# Reading the interface of a minibinder for a viral RNase H protein

The target is an RNase H type-1 domain-containing protein from a viral metagenome, possibly just one domain of it: MMQNMQKITRYFFTNSPKIIPAYGENSFEYVLKFDGCSKGNPGPAGAGAVLYYNDREIWYNRKFVGRKETNNYAEYCGLLLGLNEALRENIRELKVCGDSQLVIKQMKGEYKLKSENLYPLYTEAKSMEKQFDKIVYEHIYRQYNSRADELANAALEDQDFVDEIKSGFKS

The starting design is a 66-residue, three-helix minibinder: MTEEQKRTVDRVLQRAFGRLTISRLRIIIEIKRDRLAATEDPSLREVLQHIIAWLQRRLAEAIREQ

Folding the sequences together gives this model.
């Protein structure tokens, strides 16, 4: 039924320190972490996204992006996957973290979008961004983004299984 | 599923997932369990349950190999 409910329940029954949130300019209850990967760049690509409430994972998803896509394209797919869910859950104040400096800098307005194939995804992400009351973007190092990275790669592994099953049943 | 179908699925499972690390197996199992929970079709549920059972056995084997 609810994998996220099991994870939330586990948080309640594990030892956790009492945490009093610090309220400030970048103090957020909701955090999105996203990632994308591509075998060969371009090649088979996957995306992953995770939402956290007060450091507890409350949602995840992953998506097979396509068979011939770049890393940057997959990263944007991961961003969109997470933003869409945050809006579906009526989250209006969100901190967005990723390990792609290019994507983070582009969303912050610090870097120009030069690749035409990214423009539709970027435009969609900016449209979603406008629906938030407060949103910030933060680059994080890959070691702090391991869950989203694992999900992106799992999407590729799952697609490999699907492809092999189709081939095996045709024999 | 017929026994021939189960053998085919098991062969594919071994090729796709048989060499994954423990952490990768846990994630794949998690994803398959979530898919099963969202699936109402009895035939698909049977296939997913078979896949999950295979993955759990592989995970147990991988843990013992440490």
């Amino acid at each position: 039924m609810m994998q996220n409910m099991q994870k939330i329940t586990r948080y309640f029954f594990t030892n956790s320190p009492k945490i009093i949130p610090a309220y400030g300019e970048n103090s957020f209850e909701y955090v999105l972490k996203f990632d994308g990967c591509s075998k060969g760049n371009p090649g088979p690509a996957g995306a992953g996204a995770v939402l956290y409430y007060n450091d507890r994972e409350i949602w995840y998803n992953r998506k097979f992006v396509g068979r011939k896509e770049t890393n940057n394209y997959a990263e944007y797919c991961g961003l969109l996957l997470g933003l869409n869910e945050a809006l579906r859950e009526n989250i209006r104040e969100l901190k967005v973290c990723g390990d792609s400096q290019l994507v983070i800098k582009q969303m912050k307005g610090e870097y120009k979008l030069k690749s035409e194939n990214l423009y539709p995804l970027y435009t969609e992400a900016k449209s979603m961004e406008k629906q938030f009351d407060k949103i910030v973007y933060e680059h994080i190092y890959r070691q702090y983004n391991s869950r989203a990275d694992e999900l992106a790669n799992a999407a590729l592994e799952d697609q490999d299984f699907v492809d092999e099953i189709k081939s095996g049943f045709k024999s | 599923m017929t026994e021939e179908q189960k053998r085919t699925v098991d062969r594919v499972l071994q090729r796709a997932f048989g060499r994954l690390t423990i952490s990768r197996l846990r994630i794949i199992i998690e994803i398959k369990r979530d898919r099963l929970a969202a699936t109402e079709d009895p035939s698909l549920r049977e296939v997913l349950q078979h896949i999950i059972a295979w993955l759990q056995r592989r995970l147990a084997e991988a843990i013992r190999e440490q």

The site is a mostly helical stretch of the target from Arg147 to Phe169, together with the strand residues Tyr60 and Arg62. All structures and binding changes here are computed predictions rather than measurements.

Each step edits the binder and compares the variant with the parent, the best design so far. Edits carry forward only when the variant becomes the new parent.

## The target-facing side of helix 2

Problem: Would the Arg24→Glu variant be expected to bind the target less well than the starting design?

Solution: Yes, weaker binding is predicted. Binder Arg24 rests against target Asn153 and forms a salt bridge with target Glu157. The variant cannot be placed reliably, but the charge reversal plausibly turns attraction into repulsion.

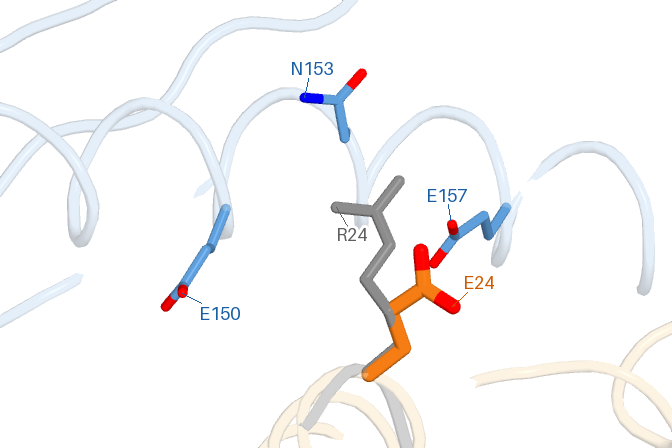
Arg24→Glu is overlaid on the parent's pose, with the old side chain gray, the new one orange, and target Glu150, Asn153 and Glu157 blue. The close-ups each come from a single predicted structure, whose polar contacts are dashed; a bond that most other predictions lack is treated as absent in the text.

Problem: Would Lys32→Ser + Asp34→His likely compromise the binder's hold on the target?

Solution: Yes, a weaker hold is predicted. Binder Lys32 pairs with target Asp158, and binder Asp34 hydrogen-bonds to target Tyr60. Serine lacks lysine's reach and charge, but with no dependable pose, neither edit can be singled out.

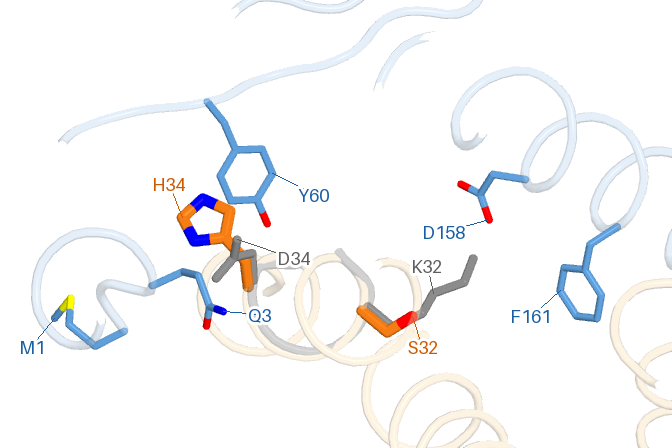
Lys32→Ser + Asp34→His is overlaid on the parent's pose near target Tyr60, Asp158 and Phe161.

Problem: What is the expected binding outcome of Ile28→Gln?

Solution: Greatly improved binding is expected, making this the new parent. Binder Ile28 simply lay against target Ala154. In a shifted pose, glutamine hydrogen-bonds to that residue's backbone and to target Glu157 and Asp158. A hydrogen-bond donor seems to suit this acidic patch better than a hydrocarbon does.

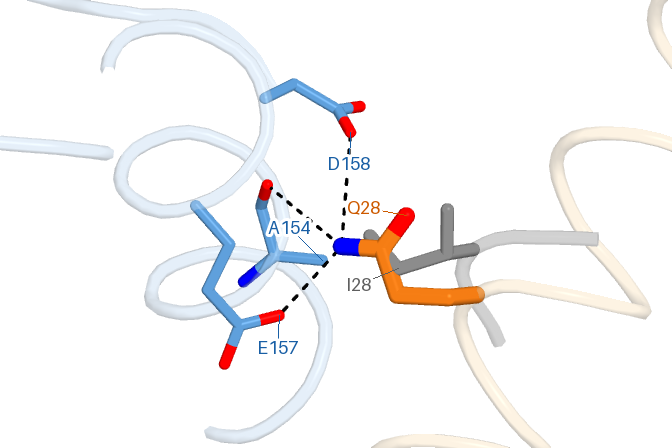
Ile28→Gln is shown with target Ala154, Glu157 and Asp158.

## Helices 1 and 2 and the target's strand residues

Problem: Would the Thr8→Asn + Glu30→Asp variant be expected to bind less well than the parent?

Solution: No, better binding is predicted, and both edits carry forward. Binder Thr8 touched target Gly168 and Phe169, whereas Asn8 has no lasting partner. Binder Glu30 paired with target Arg147 but lay near the like-charged target Glu57; the shorter Asp30 hydrogen-bonds to target Tyr60.

The pose shifts too. Binder Val9 meets target Ile165, and binder Ser23 hydrogen-bonds to target Arg147 and Glu150. Binder Ala16 leaves target Phe161, while binder Phe17 and Leu20 leave target Glu157. Reduced repulsion may help, but the edits' effects cannot be separated.

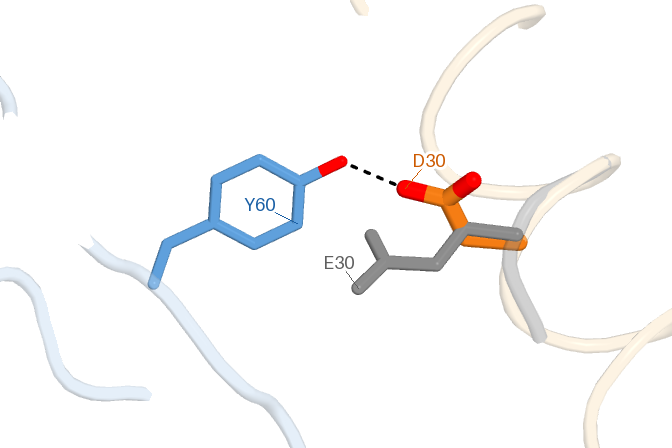
Glu30→Asp is shown by target Tyr60, with the old binder overlaid on the new pose.

Problem: Would Ile27→Asn + Asp34→Glu likely loosen the binder's hold?

Solution: Yes, a far weaker hold is predicted, with no reliable pose. In the parent, binder Ile27 nestles against target Glu150, Leu151 and Ala154, and binder Asp34 now pairs with target Arg62. Asparagine may sacrifice nonpolar packing, while glutamate keeps the charge but changes the reach.

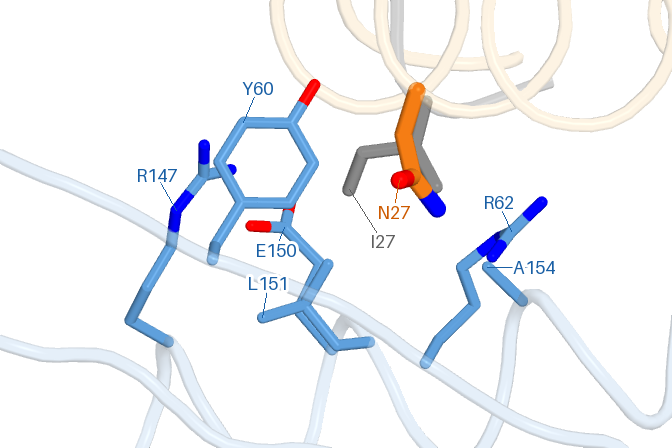
Ile27→Asn is overlaid on the parent's pose near target Glu150, Leu151 and Ala154.

Problem: What binding outcome is expected of Ile27→His + Asp30→Ile?

Solution: Greatly diminished binding is expected, and the variant's placement is uncertain. Isoleucine cannot reproduce binder Asp30's hydrogen bond to target Tyr60, and histidine may fit poorly where binder Ile27 met target Leu151. Suspicion again falls on position 27, though again it does not change alone.

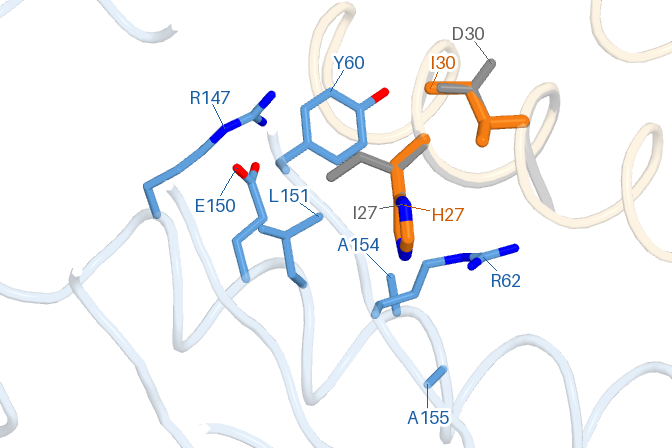
Ile27→His + Asp30→Ile is overlaid on the parent's pose near target Tyr60, Arg62, Glu150, Leu151 and Ala154.

## The start of helix 2 and the flanking helices

Problem: Would the Ile22→Pro variant be expected to bind less well than the parent?

Solution: Yes, much weaker binding is predicted. Neither residue keeps contact with the target, so the effect is presumably indirect: proline may distort the start of helix 2. As the pose moves, binder Gln5 and Val9 lose target Phe169, and Val9 also loses target Ile165. Binder Val12, Arg15 and Ala16 gain packing against target Phe169, Glu164 and Phe161 respectively, apparently without compensating.

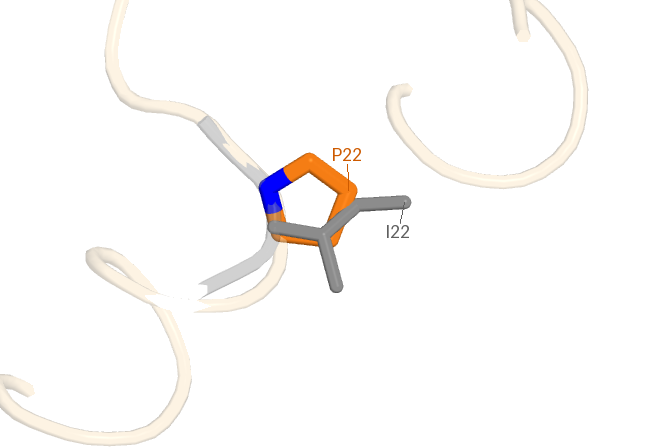
Ile22→Pro is shown with the old binder overlaid on the new pose.

Problem: Would Leu13→Ala + Ser43→Leu + Leu44→Met likely compromise the hold?

Solution: Unlikely; the hold is predicted to tighten, and this becomes the parent. Binder Ala13 only grazes target Phe161, where leucine sat snugly. However, two previously unengaged helix 3 positions join the interface: binder Leu43 meets target Phe169, and binder Met44 meets target Lys166. Binder Val47 also gains target Ile165, while binder Val9 loses target Phe169. Broader nonpolar packing is a plausible cause, though no edit is isolated.

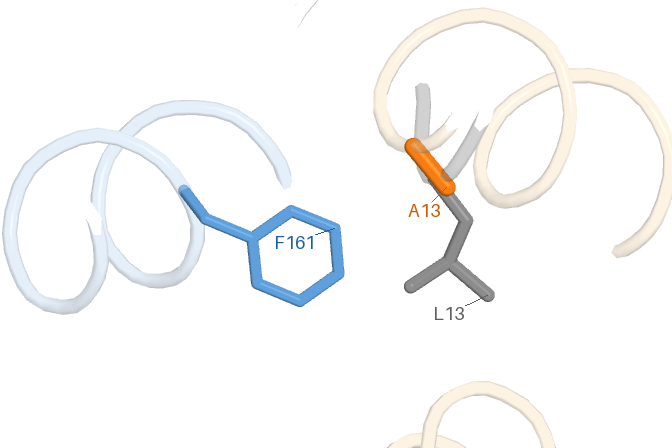
Leu13→Ala is shown beside target Phe161.

## Around target Glu157, Asp158 and Phe161

Problem: What is the expected binding outcome of Phe17→Val + Arg24→Glu + Ile31→Arg?

Solution: Much poorer binding is expected, without a trustworthy pose. Binder Phe17 leaned on target Phe161, binder Arg24 paired with target Glu157, and binder Ile31 lay against target Arg62, Ala154 and Asp158. Arg24→Glu was already unfavorable alone; losing an aromatic ring and bringing arginine near target Arg62 may add to the cost.

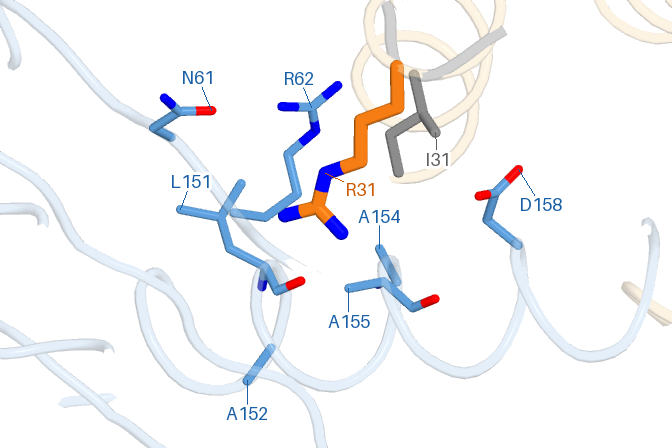
Ile31→Arg is overlaid on the parent's pose near target Arg62, Ala154 and Asp158.

Problem: Would weaker binding be expected after Ala13→Val + Lys32→Arg?

Solution: Yes, far weaker binding is predicted. Binder Val13 makes fuller contact with target Phe161, and binder Arg32 retains lysine's contacts with target Asp158 and Phe161, so the edited positions offer little explanation. Nearby losses may matter: binder Ile31 leaves target Ala154, and binder Arg35 loses its packing against target Asp158 and its hydrogen bond to target Gln159.

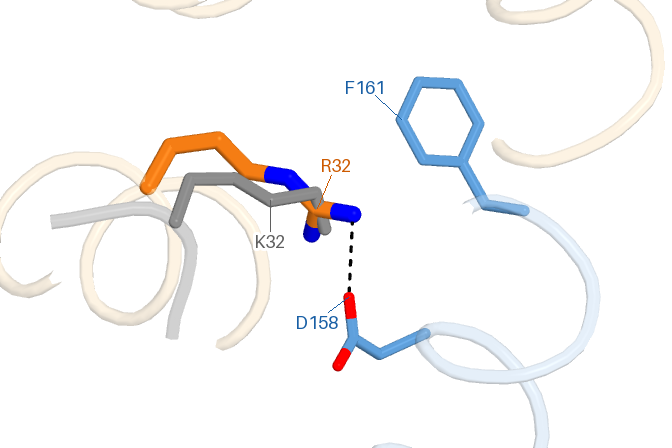
Lys32→Arg is shown with target Asp158 and Phe161.

Problem: Would Ser23→Asn + Lys32→Phe + Arg35→Tyr likely compromise the hold?

Solution: Yes, the predicted loss is large, and no pose is dependable. Binder Lys32 and Arg35 both formed salt bridges with target Asp158, which neutral aromatic rings cannot replace. Binder Ser23's hydrogen bonds to target Arg147 and Glu150 may also suffer.

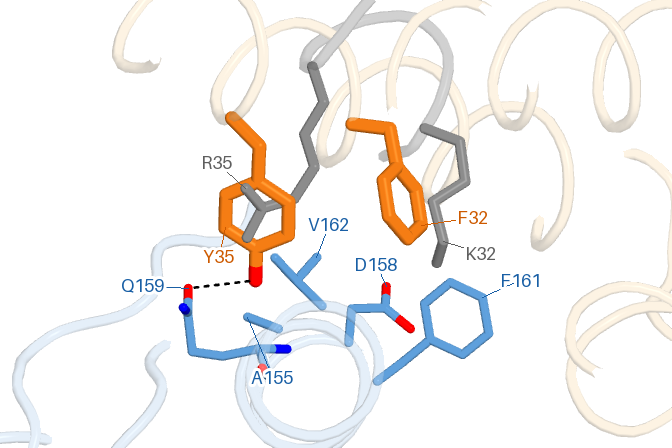
Lys32→Phe + Arg35→Tyr is shown with target Asp158, Gln159, Phe161 and Val162.

Problem: What binding outcome is expected of Ala13→Leu + Phe17→His?

Solution: Roughly unchanged binding is expected, so the parent stays. Binder Leu13 restores packing against target Phe161, and binder His17 touches that ring as phenylalanine did. Binder Val9 regains target Phe169 and binder Asp30 pairs with target Arg62, but binder Val47 loses target Ile165. The gains and losses may balance.

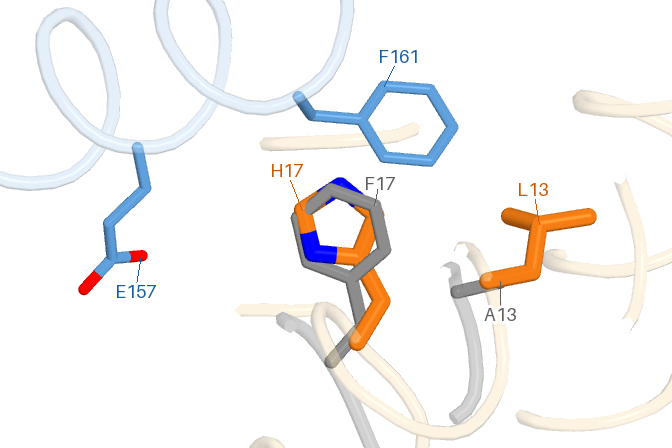
Ala13→Leu + Phe17→His is shown with target Glu157 and Phe161.

## The middle of helix 2

Problem: Would the Gln28→Asn + Asp30→Glu + Ile31→Leu variant be expected to bind less well than the parent?

Solution: Yes, much weaker binding is predicted. Binder Asn28 keeps the hydrogen bond to target Glu157 but misses the backbone of target Ala154. Binder Glu30 merely brushes target Tyr60 and Arg62, losing aspartate's hydrogen bond, while binder Leu31 retains isoleucine's partners. Each edit preserves chemical class, which suggests that length and shape matter here.

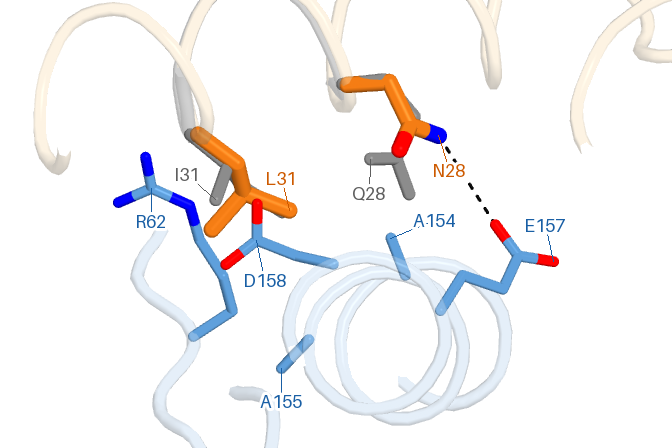
Gln28→Asn + Ile31→Leu is shown with target Arg62, Ala154, Glu157 and Asp158.

Problem: Would Asp30→Asn likely weaken the binder's hold?

Solution: Unlikely; the predicted hold stays about the same, and the parent is kept. The hydrogen bond from binder position 30 moves from target Tyr60 to target Arg62. A short polar side chain appears sufficient, even without a negative charge.

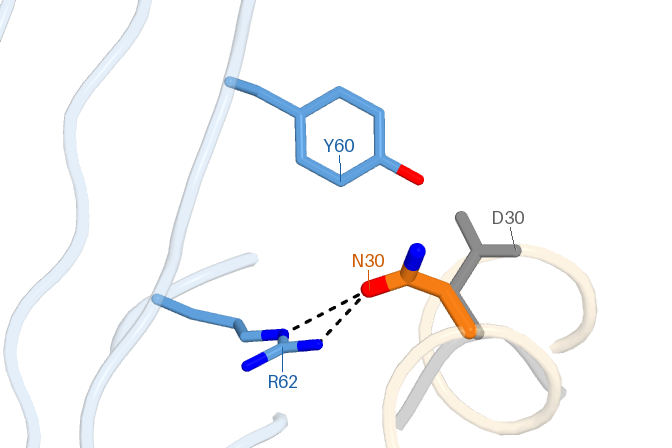
Asp30→Asn is shown with target Tyr60 and Arg62.

Problem: What is the expected binding outcome of Gln28→His?

Solution: Little change is expected, and glutamine stays. Binder His28 loses the bond to target Ala154's backbone, but still hydrogen-bonds to target Glu157 and lies against target Ala154, Glu157 and Asp158. Binder Arg24 may compensate by touching target Ala154 and adding a salt bridge and a backbone hydrogen bond with target Glu150.

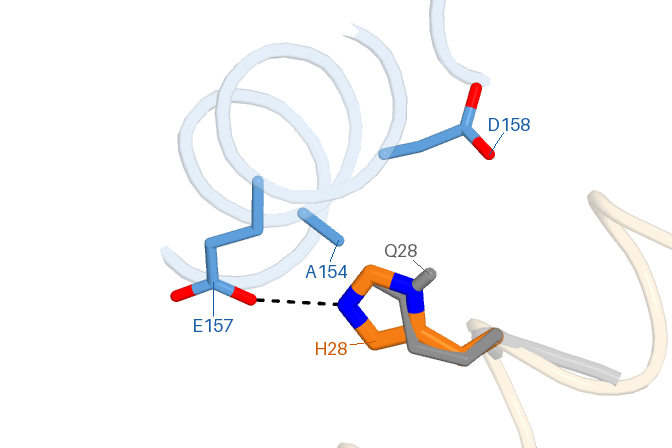
Gln28→His is shown with target Ala154, Glu157 and Asp158.

## Helices 2 and 3 along the target's helical stretch

Problem: Would weaker binding be expected from Arg33→Gln + Ile51→Ala?

Solution: No, comparable binding is predicted, and the parent stands. Binder position 33 has no lasting target partner either way, and binder Ala51 still reaches target Phe161. Binder Asp30 gains a salt bridge with target Arg62. Isoleucine's bulk seems dispensable in this combination.

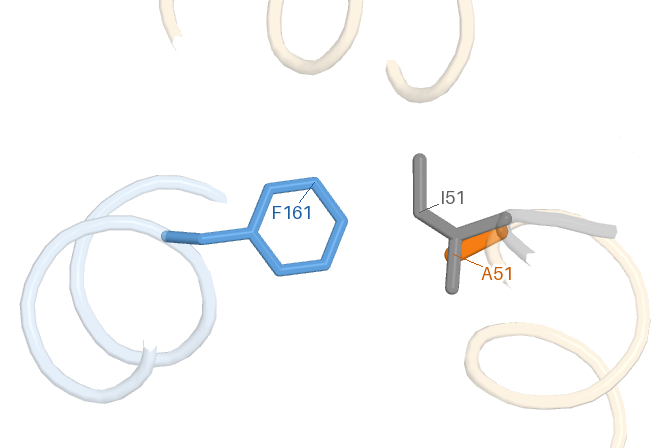
Ile51→Ala is shown beside target Phe161.

Problem: Would Lys32→Asn likely compromise the hold?

Solution: Yes, a far weaker hold is predicted. Binder Lys32 offers a charged tip to target Asp158 and packing to target Phe161; asparagine offers only a hydrogen bond to that aspartate. Binder Arg35 also loses packing against target Asp158 and its bond to target Gln159, and binder Val47 leaves target Ile165. Binder Val9 and Ala16 gain target Phe169 and Phe161 respectively, but this apparently cannot replace what lysine provides.

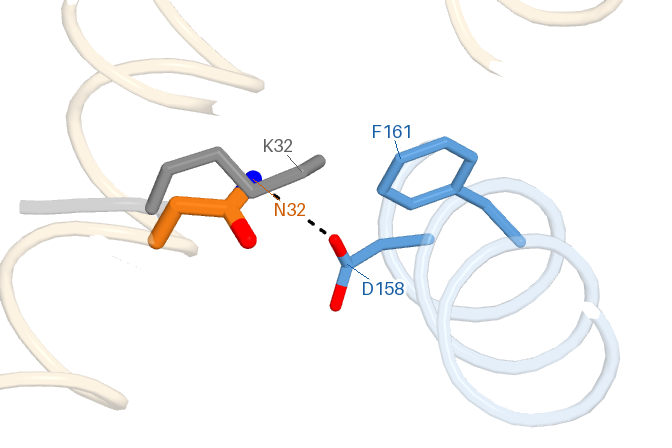
Lys32→Asn is shown with target Asp158 and Phe161.

Problem: What binding outcome is expected of Arg24→His + Leu43→Arg?

Solution: Similar binding is expected, so neither edit is kept. Binder His24 replaces the salt bridge to target Glu157 with a hydrogen bond, touches target Glu150 and Ala154, and makes a backbone hydrogen bond with the former. Binder Arg43 still rests on target Phe169, and binder Asp30 pairs with target Arg62. Both edits may be tolerated because the old partners remain engaged.

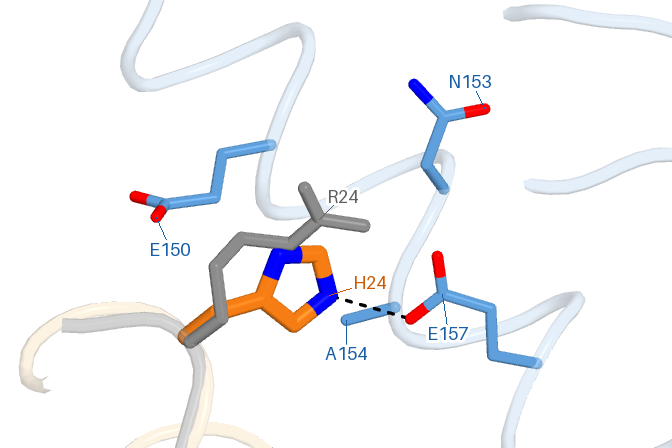
Arg24→His is shown with target Glu150, Asn153, Ala154 and Glu157.

## The whole interface

The best design carries Thr8→Asn + Leu13→Ala + Ile28→Gln + Glu30→Asp + Ser43→Leu + Leu44→Met. It has a confidently modelled interface and is predicted to bind far better than the start.

Its sequence is: MTEEQKRNVDRVAQRAFGRLTISRLRIQIDIKRDRLAATEDPLMREVLQHIIAWLQRRLAEAIREQ

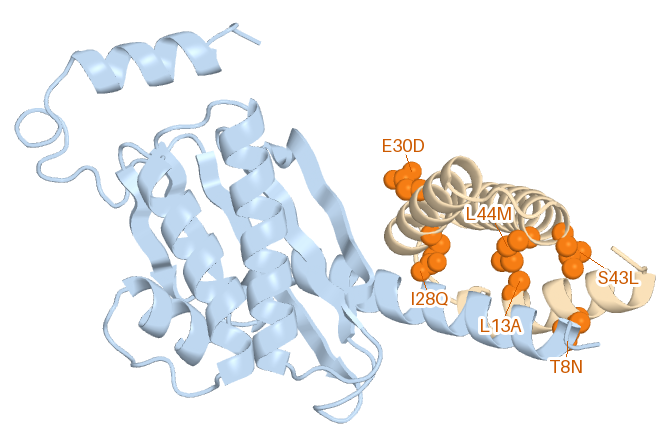
The final complex shows the target in pale blue and the binder in pale orange, with side chains that differ from the start as orange spheres.

The predictions favor a binder whose helix 2 brings hydrogen-bond donors and positive charge to target Glu150, Glu157 and Asp158. The clearest preferences are glutamine or histidine at binder position 28 and lysine at 32. Arginine suits 24, where histidine also appears tolerable, and a short polar residue, aspartate or asparagine, suits 30 beside target Tyr60 and Arg62. Keeping binder Ser23, Ile27, Ile31, Asp34 and Arg35 looks prudent, though that evidence comes from combined edits.

On binder helices 1 and 3, the predictions favor mostly nonpolar coverage of target Phe161, Ile165, Lys166 and Phe169, supplied by binder Val9, Val12, Phe17, Leu43, Met44, Val47 and Ile51. Positions 13, 17, 43 and 51 show some latitude.

The predictions disfavor negative charge at binder position 24, proline at 22 and a short neutral side chain at 32. They also counsel caution with seemingly conservative swaps along helix 2, where matching the chemical class does not ensure a fit.